# A minibinder against a HicB-like antitoxin

The surface this binder covers combines a helix carrying acidic and hydrophobic side chains with neighbouring strands and loops. It belongs to a HicB-like antitoxin domain-containing protein from Lactobacillales. All structures and binding effects here come from computation, not measurement.

Target sequence: MRVSYPAMFFFIPNETIPYYIHFPDFNTSGTQGRDVNDALYMAEDWLGIQVADDIENGNESPSPSFINSLSLNNPKGLVDDPPKYNADKSFISMVSVELDDYLDSKSVIKKTLTIPSWANELGHKYQINFSKTLTDSIAKLAVNQKGFEDFN

Starting binder, 93 residues: SEKYKKLREEAKKRGEEFVPGARKRGAQAIEDIIEKAAKEKGVEEPLSFEELSPEDQKKVIKVKESTPQKILDQAEFLKKKLKRLDRKEKEEQ

Computed backbone of the complex, before any changes:
Amino acid sequence: MRVSYPAMFFFIPNETIPYYIHFPDFNTSGTQGRDVNDALYMAEDWLGIQVADDIENGNESPSPSFINSLSLNNPKGLVDDPPKYNADKSFISMVSVELDDYLDSKSVIKKTLTIPSWANELGHKYQINFSKTLTDSIAKLAVNQKGFEDFN
Amino acid sequence: SEKYKKLREEAKKRGEEFVPGARKRGAQAIEDIIEKAAKEKGVEEPLSFEELSPEDQKKVIKVKESTPQKILDQAEFLKKKLKRLDRKEKEEQ
Repeated sequence: MRVSYPAMFFFIPNETIPYYIHFPDFNTSGTQGRDVNDALYMAEDWLGIQVADDIENGNESPSPSFINSLSLNNPKGLVDDPPKYNADKSFISMVSVELDDYLDSKSVIKKTLTIPSWANELGHKYQINFSKTLTDSIAKLAVNQKGFEDFN
Repeated sequence: SEKYKKLREEAKKRGEEFVPGARKRGAQAIEDIIEKAAKEKGVEEPLSFEELSPEDQKKVIKVKESTPQKILDQAEFLKKKLKRLDRKEKEEQ
């Protein structure tokens, strides 16, 4: 299951690790990256860890901001003034992560359930993993990705 | 395993680089405030916090509050990342 959030990538000149990465929907500091590719990797890794931690602690993740409502000049969620950044090298991008790579799959319980026989037969026909299918459906309730869903 | 030992060492090294960078920026901002205030009073020695104007004291407090939180946030991220590496190592055994 994937989740997506916008992130701000501030290039701060004369720093050893010049990309400062901020997620406006989270009330914490982000992370840093050495260059664009490293910054995108670090942003994905940060997001996966943070959202998985929220879900595993029984919390909902925040609703994603609309990326076009964001500006590097007025970043939401920063306590300080924005860092002095190079506008030509700074950007705003969507960051997406597969939560399955971050969620705990080893602390498991057994749960006995009843399903209709037609659902059981279809599940076997399509060779689905019933436990994973149930787990993914439950996780969707916590990730608050409704802003990206088409309800029509 | 040797793979996960190297990954943990790399994560710790990144955490050290993140934390020092944030601390350096905060410390430099405080030094700039103190240096400017000393220059305005015509003294060569750094002023103590109590010798700063109330306005400058406010600025120093704001920097200190923001800088420590950034350090704590980066330390927490590192802790979560190391825990994830430990879980991945167990999954591959």

From the binder's first helix, R14 pairs with target D38 and rests on M42, while E17 and F18 lie against the strand and loop region. From its second helix, D73 hydrogen-bonds to target S29, F77 sits on W46 and I49, and K80, K81 and R87 form salt bridges with D53, D45 and E56, respectively.

Each candidate is compared with the baseline, the best design up to that point. Substitutions are always in the binder.

## Q74E

Q74, in the second helix, hydrogen-bonds to the backbone of target G30. With Q74E, predicted binding is about level with the baseline, which stays. The glutamate only grazes target G30 and T31, suggesting that the original hydrogen bond contributes little.

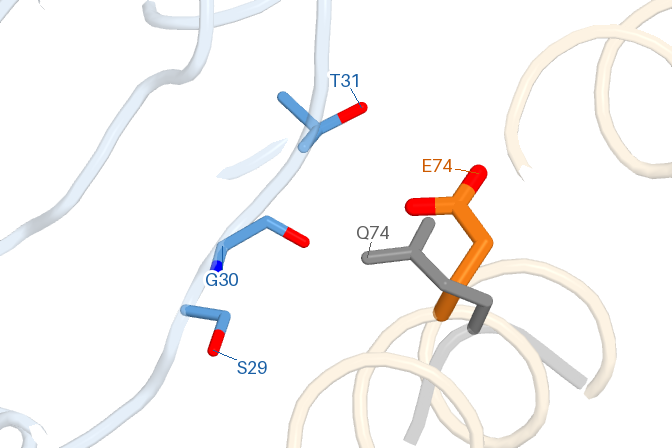
Q74E near target S29, G30 and T31, with the old side chain gray, the new one orange and target residues blue. In every panel, a dashed line is a polar contact in that particular model; the text follows the consensus of the predictions, so the two can differ.

## L7K

L7 lies in the first helix and makes no consistent contact with the target. L7K is likely to be very detrimental to binding and is dropped. No reliable bound arrangement emerges, which the contacts do not explain. The leucine may help the binder's own helices pack together, a job poorly suited to a charged lysine.

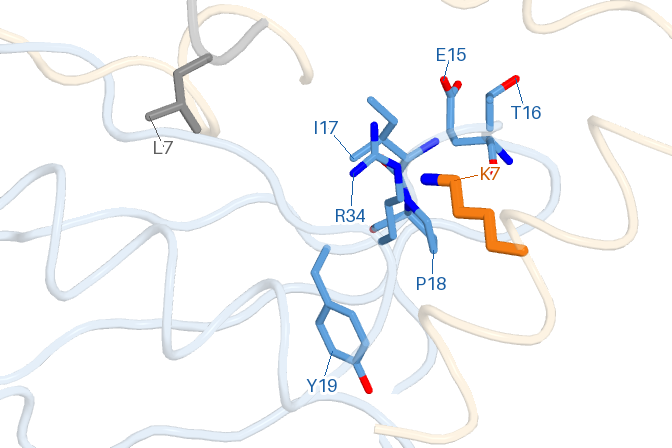
L7K overlaid on the earlier design's pose, with target E15, T16, I17, P18, Y19 and R34.

## Q74H

The baseline still has Q74 bonded to the target's G30 backbone. Introducing Q74H leaves predicted affinity essentially unchanged, and glutamine stays. The histidine hydrogen-bonds to target T31 and leans on Q32, while binder F77 also reaches T31. These contacts apparently do no more than replace the old one.

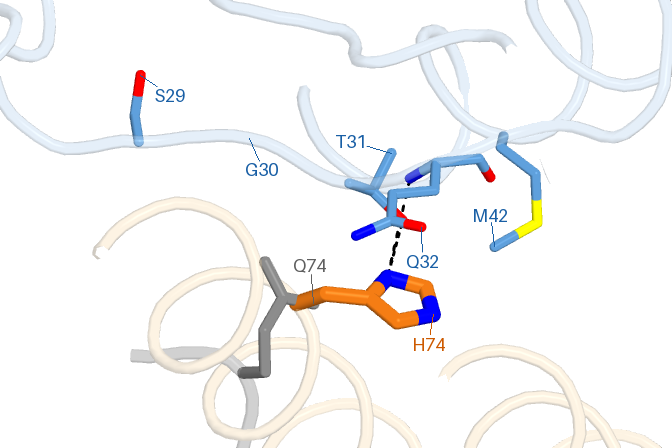
Q74H with target S29, G30, T31, Q32 and M42.

## R25D

R25, in the first helix, has no persistent target partner. In silico, R25D should raise affinity, and this candidate becomes the baseline.

The aspartate has no partner either, but contacts shift elsewhere. Binder F18 settles against target G30 and T31, and D73 gains a hydrogen bond to T28. Binder Q74 releases target G30, and R84 leaves I49. The benefit may come indirectly from this altered seating.

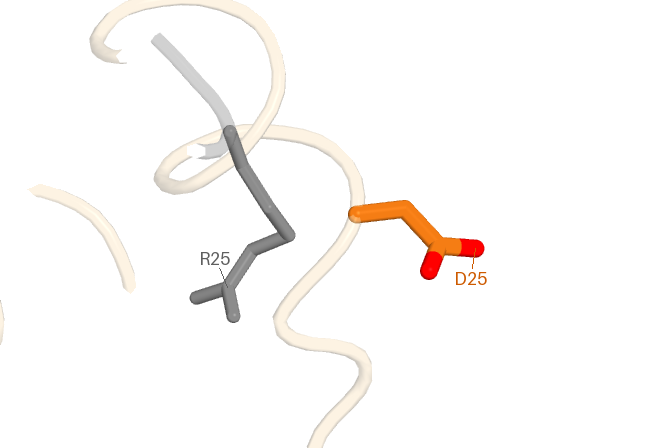
R25D, with the old binder overlaid on the new pose and no target residue close enough to draw.

## R84N

In this baseline, R84 of the second helix forms a salt bridge with target E56 and hydrogen-bonds to the backbone of Y102. What R84N does, according to the prediction, is sharply reduce binding, so arginine stays. The variant has no dependable placement on the target. Asparagine is neutral and much shorter, so it probably cannot span the gap to these partners.

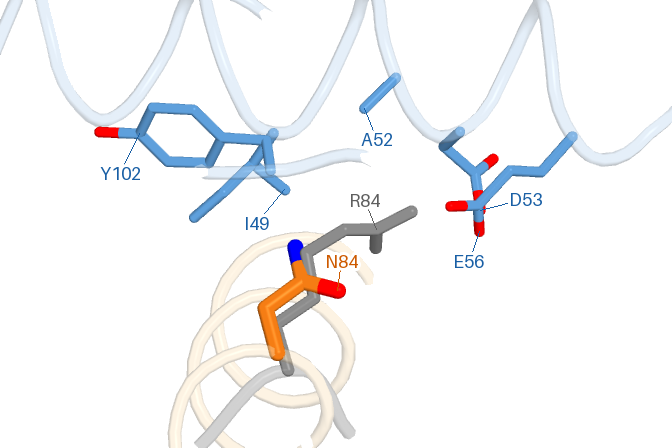
R84N overlaid on the earlier design's pose, with target I49, A52, D53, E56 and Y102.

## R87E

About one helical turn along, R87 also pairs with target E56 and lies against D104. R87E sends predicted binding far below the baseline and is discarded. The model finds no convincing complex. Reversing the charge between acidic target residues plausibly turns attraction into repulsion.

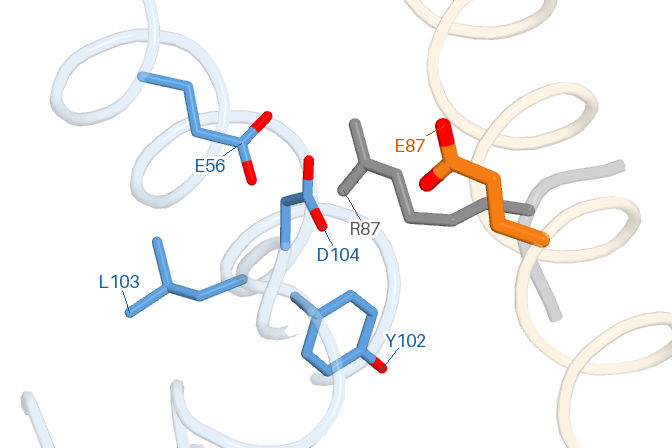
R87E overlaid on the earlier design's pose, with target E56, Y102, L103 and D104.

## K12Y

K12 is a first-helix residue without a stable target contact. K12Y is likely to benefit binding and joins R25D in the baseline.

The tyrosine does not engage the target. The only new feature is binder K13 approaching target R34, a pairing of like charges that hardly explains a gain. An effect within the binder itself is possible.

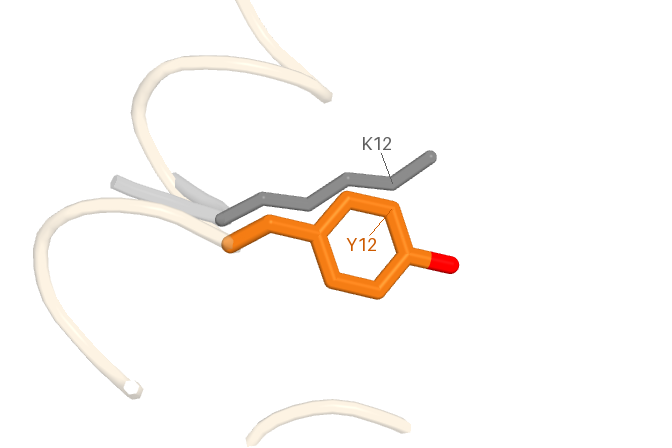
K12Y, with no target residue close enough to draw.

## E17S+R84E+R87Q

Binder E17 rests on target I17 and pairs with R34. R84 now touches target D53 as well as E56 and the Y102 backbone, while R87 contacts E56 and D104. Introducing E17S+R84E+R87Q greatly decreases predicted affinity, and the set is rejected.

No trustworthy pose remains. Removing the arginines from an acidic patch is a reasonable suspect, given their individual results, but this candidate cannot apportion the loss among its substitutions.

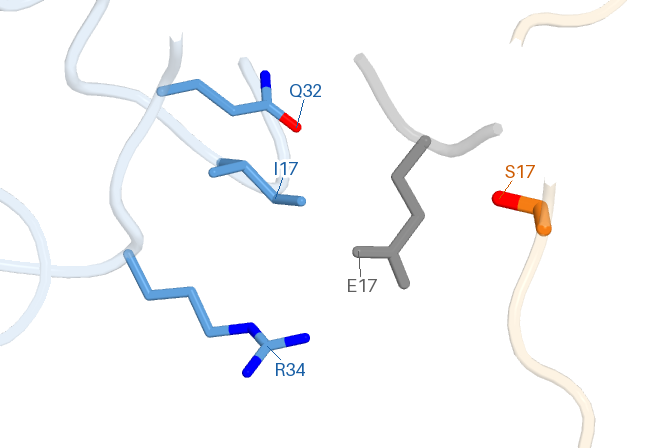
E17S overlaid on the earlier design's pose, with target I17, Q32 and R34.

## E10F+K83D+R84Q

E10, in the first helix, forms a salt bridge with target R34. In the second helix, K83 just brushes target E56, and R84 contacts D53, E56 and Y102. In silico, E10F+K83D+R84Q should lower affinity substantially, so the baseline stands.

Again the binder cannot be placed with confidence. Losing R84 while adding an acid near target E56 probably spoils the charge match, although E10F may also contribute.

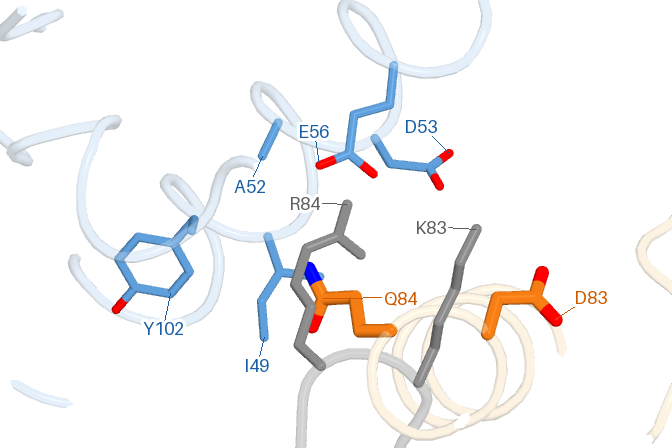
R84Q and K83D overlaid on the earlier design's pose, with target I49, A52, D53, E56 and Y102.

## G15F+E17Q+F18M

In the first helix, G15 has no regular target contact, and E17 meets target I17 and R34. F18 lies across target Y20, G30, T31 and Q32, with a backbone hydrogen bond to Q32. What G15F+E17Q+F18M does is leave predicted binding roughly as it was, and none of it is kept.

F15 finds no partner, Q17 keeps target I17 but loses the salt bridge, and M18 retains T31 and Q32. Binder Q74 regains the target's G30 backbone, and K13 moves away from R34. This region seems tolerant, though opposing effects could be cancelling.

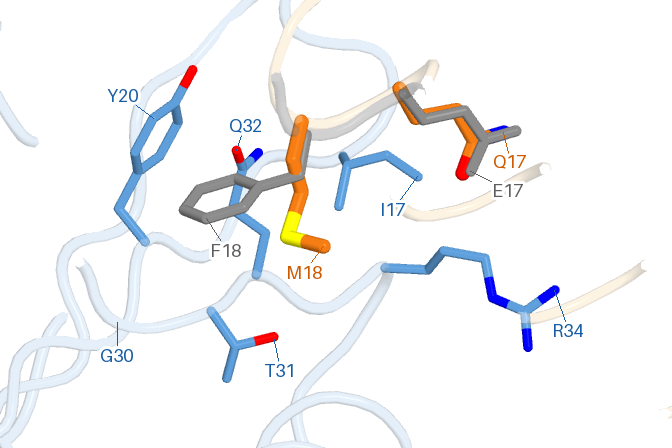
F18M and E17Q with target I17, Y20, G30, T31, Q32 and R34.

## R23K+D25R+P68K

R23 and D25 in the first helix, and P68 in the second, all lack lasting target contacts. With R23K+D25R+P68K, predicted binding rises, and all three enter the baseline.

The new lysines do not engage the target, but the restored R25 now lies on target I12 and forms a salt bridge with E15. Binder K70 reaches target S29, while F18 gives up G30 and its backbone bond to Q32.

Earlier, removing this same arginine was favorable, so its value appears to depend on context. Replacing proline, which lacks a backbone amide hydrogen, may also steady the second helix. No single substitution can be credited.

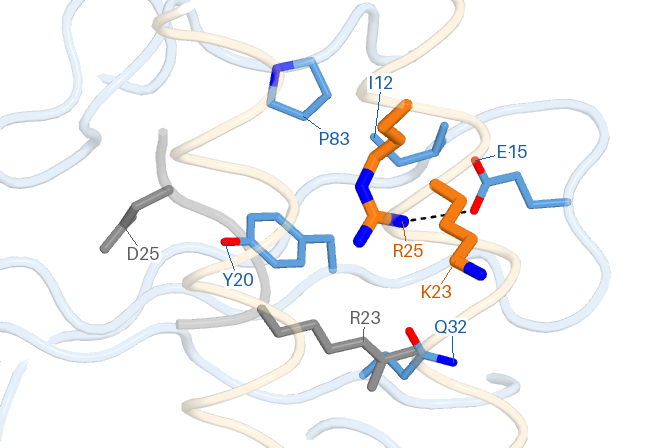
D25R and R23K, with the old binder overlaid on the new pose, alongside target I12, E15, Y20, Q32 and P83.

## Q74R

Q74 now only skims target S29 and G30. Q74R is likely to be neutral for binding and is not retained. The arginine hydrogen-bonds to target T31, as histidine did. With acidic, basic and neutral side chains faring alike, this position probably contributes little.

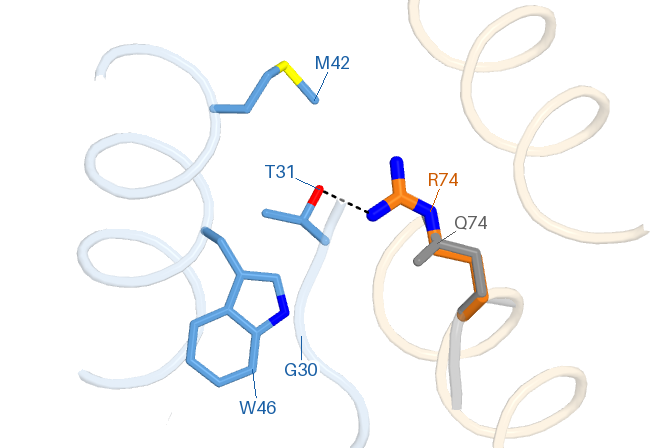
Q74R with target G30, T31, M42 and W46.

## E10S

Binder E10 still pairs with target R34. Introducing E10S leaves predicted affinity about the same, and the baseline holds. Serine loses the salt bridge and makes no replacement contact. That bridge seems dispensable, perhaps because water competes well for exposed charges.

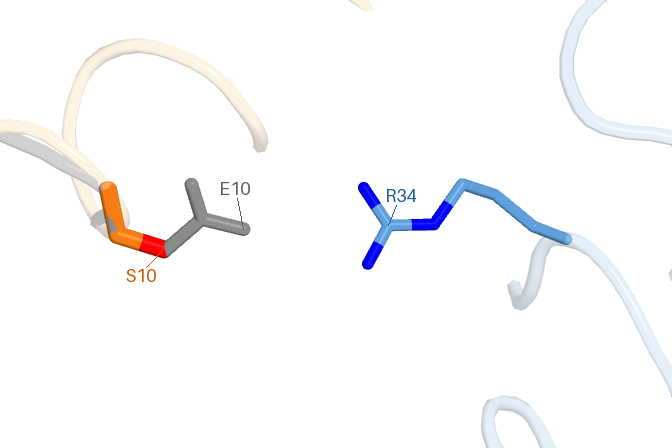
E10S with target R34.

## F18M

Binder F18 currently rests on target Y20 and Q32. In silico, F18M alone should not appreciably alter affinity, so phenylalanine remains. Methionine keeps the Q32 contact, while binder R25 gains a hydrogen bond to Q32 and K70 leaves target S29. A flexible hydrophobic side chain apparently serves about as well as the ring.

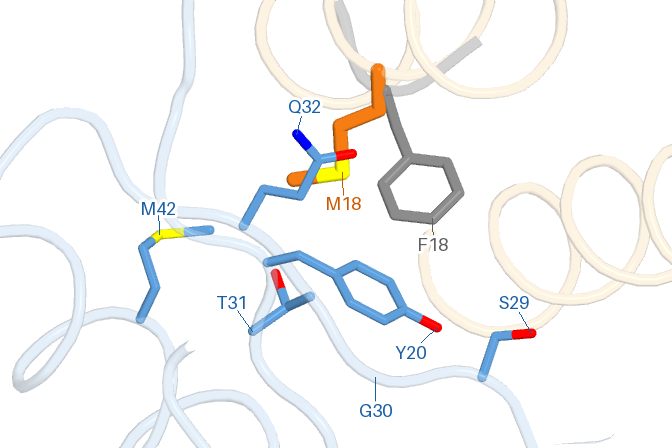
F18M with target Y20, S29, G30, T31, Q32 and M42.

## K90R

K90, near the end of the second helix, has no sustained target contact. What K90R does is leave predicted binding much as it was, and it is not adopted. Arginine preserves the charge and likewise finds no partner, which fits the outcome. Binder E91 drifts near the like-charged target D104 without an evident net cost.

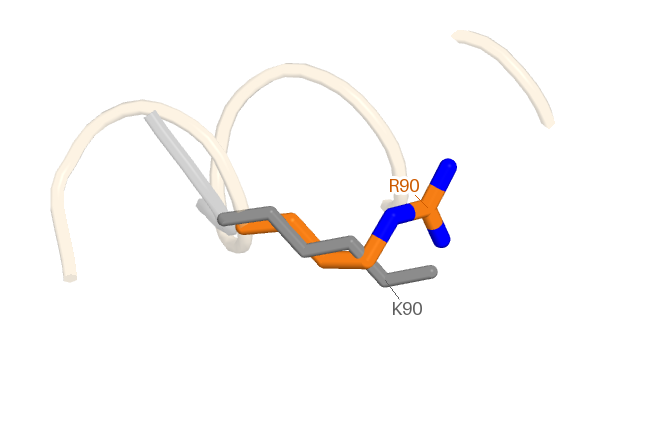
K90R, with no target residue close enough to draw.

## P20E

P20 sits within the first helix and does not reliably touch the target. With P20E, predicted binding goes up, making this the new baseline.

The glutamate makes no steady contact itself. Binder R87 regains a hydrogen bond to the target's Y102 backbone, and K70 leaves S29. Removing a proline may let the helix form more regularly and seat the binder better, though the contacts do not establish this.

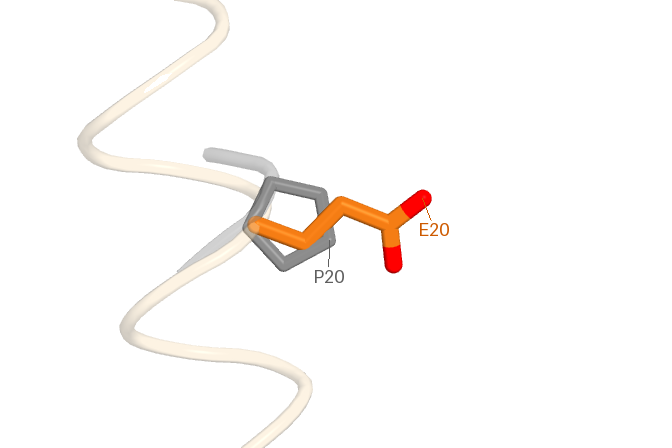
P20E, with no target residue close enough to draw.

## The best design

The overall best carries K12Y+P20E+R23K+P68K, with position 25 back at its original arginine. It is predicted to bind far better than the start, with a confidently modelled interface.

Final sequence: SEKYKKLREEAYKRGEEFVEGAKKRGAQAIEDIIEKAAKEKGVEEPLSFEELSPEDQKKVIKVKESTKQKILDQAEFLKKKLKRLDRKEKEEQ

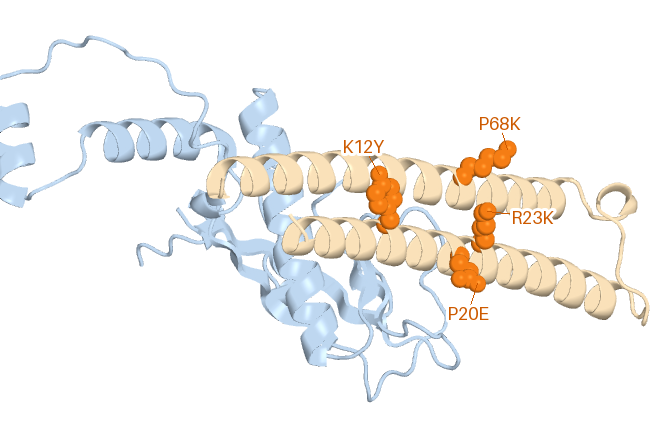
The final complex, with the target pale blue, the binder pale orange and side chains that differ from the start as orange spheres.

## What this target wants

The predictions favor long, positively charged side chains at binder positions 84 and 87, where arginines reach target E56 and the Y102 backbone. Every candidate that replaces either fares much worse.

The modelled interface also rests on positions that were never varied. Binder K80 and K81 complement target D53 and D45, and F77 gives W46 and I49 a hydrophobic partner. Binder D73 hydrogen-bonds to target T28 and S29, and R14 pairs with D38. At the edges, binder R25 pairs with target E15, and K70 with D80.

Position 18 accepts phenylalanine or methionine, position 74 accepts varied polar side chains, and position 10 need not be acidic. None of the retained substitutions makes a steady target contact, so the binder's own shape probably matters too. The predictions favor tyrosine at 12 and glutamate over proline at 20, while the lysines at 23 and 68 are supported only as part of a group. They argue against lysine in place of L7, and against short or acidic side chains in place of the arginines facing the target's E56 patch.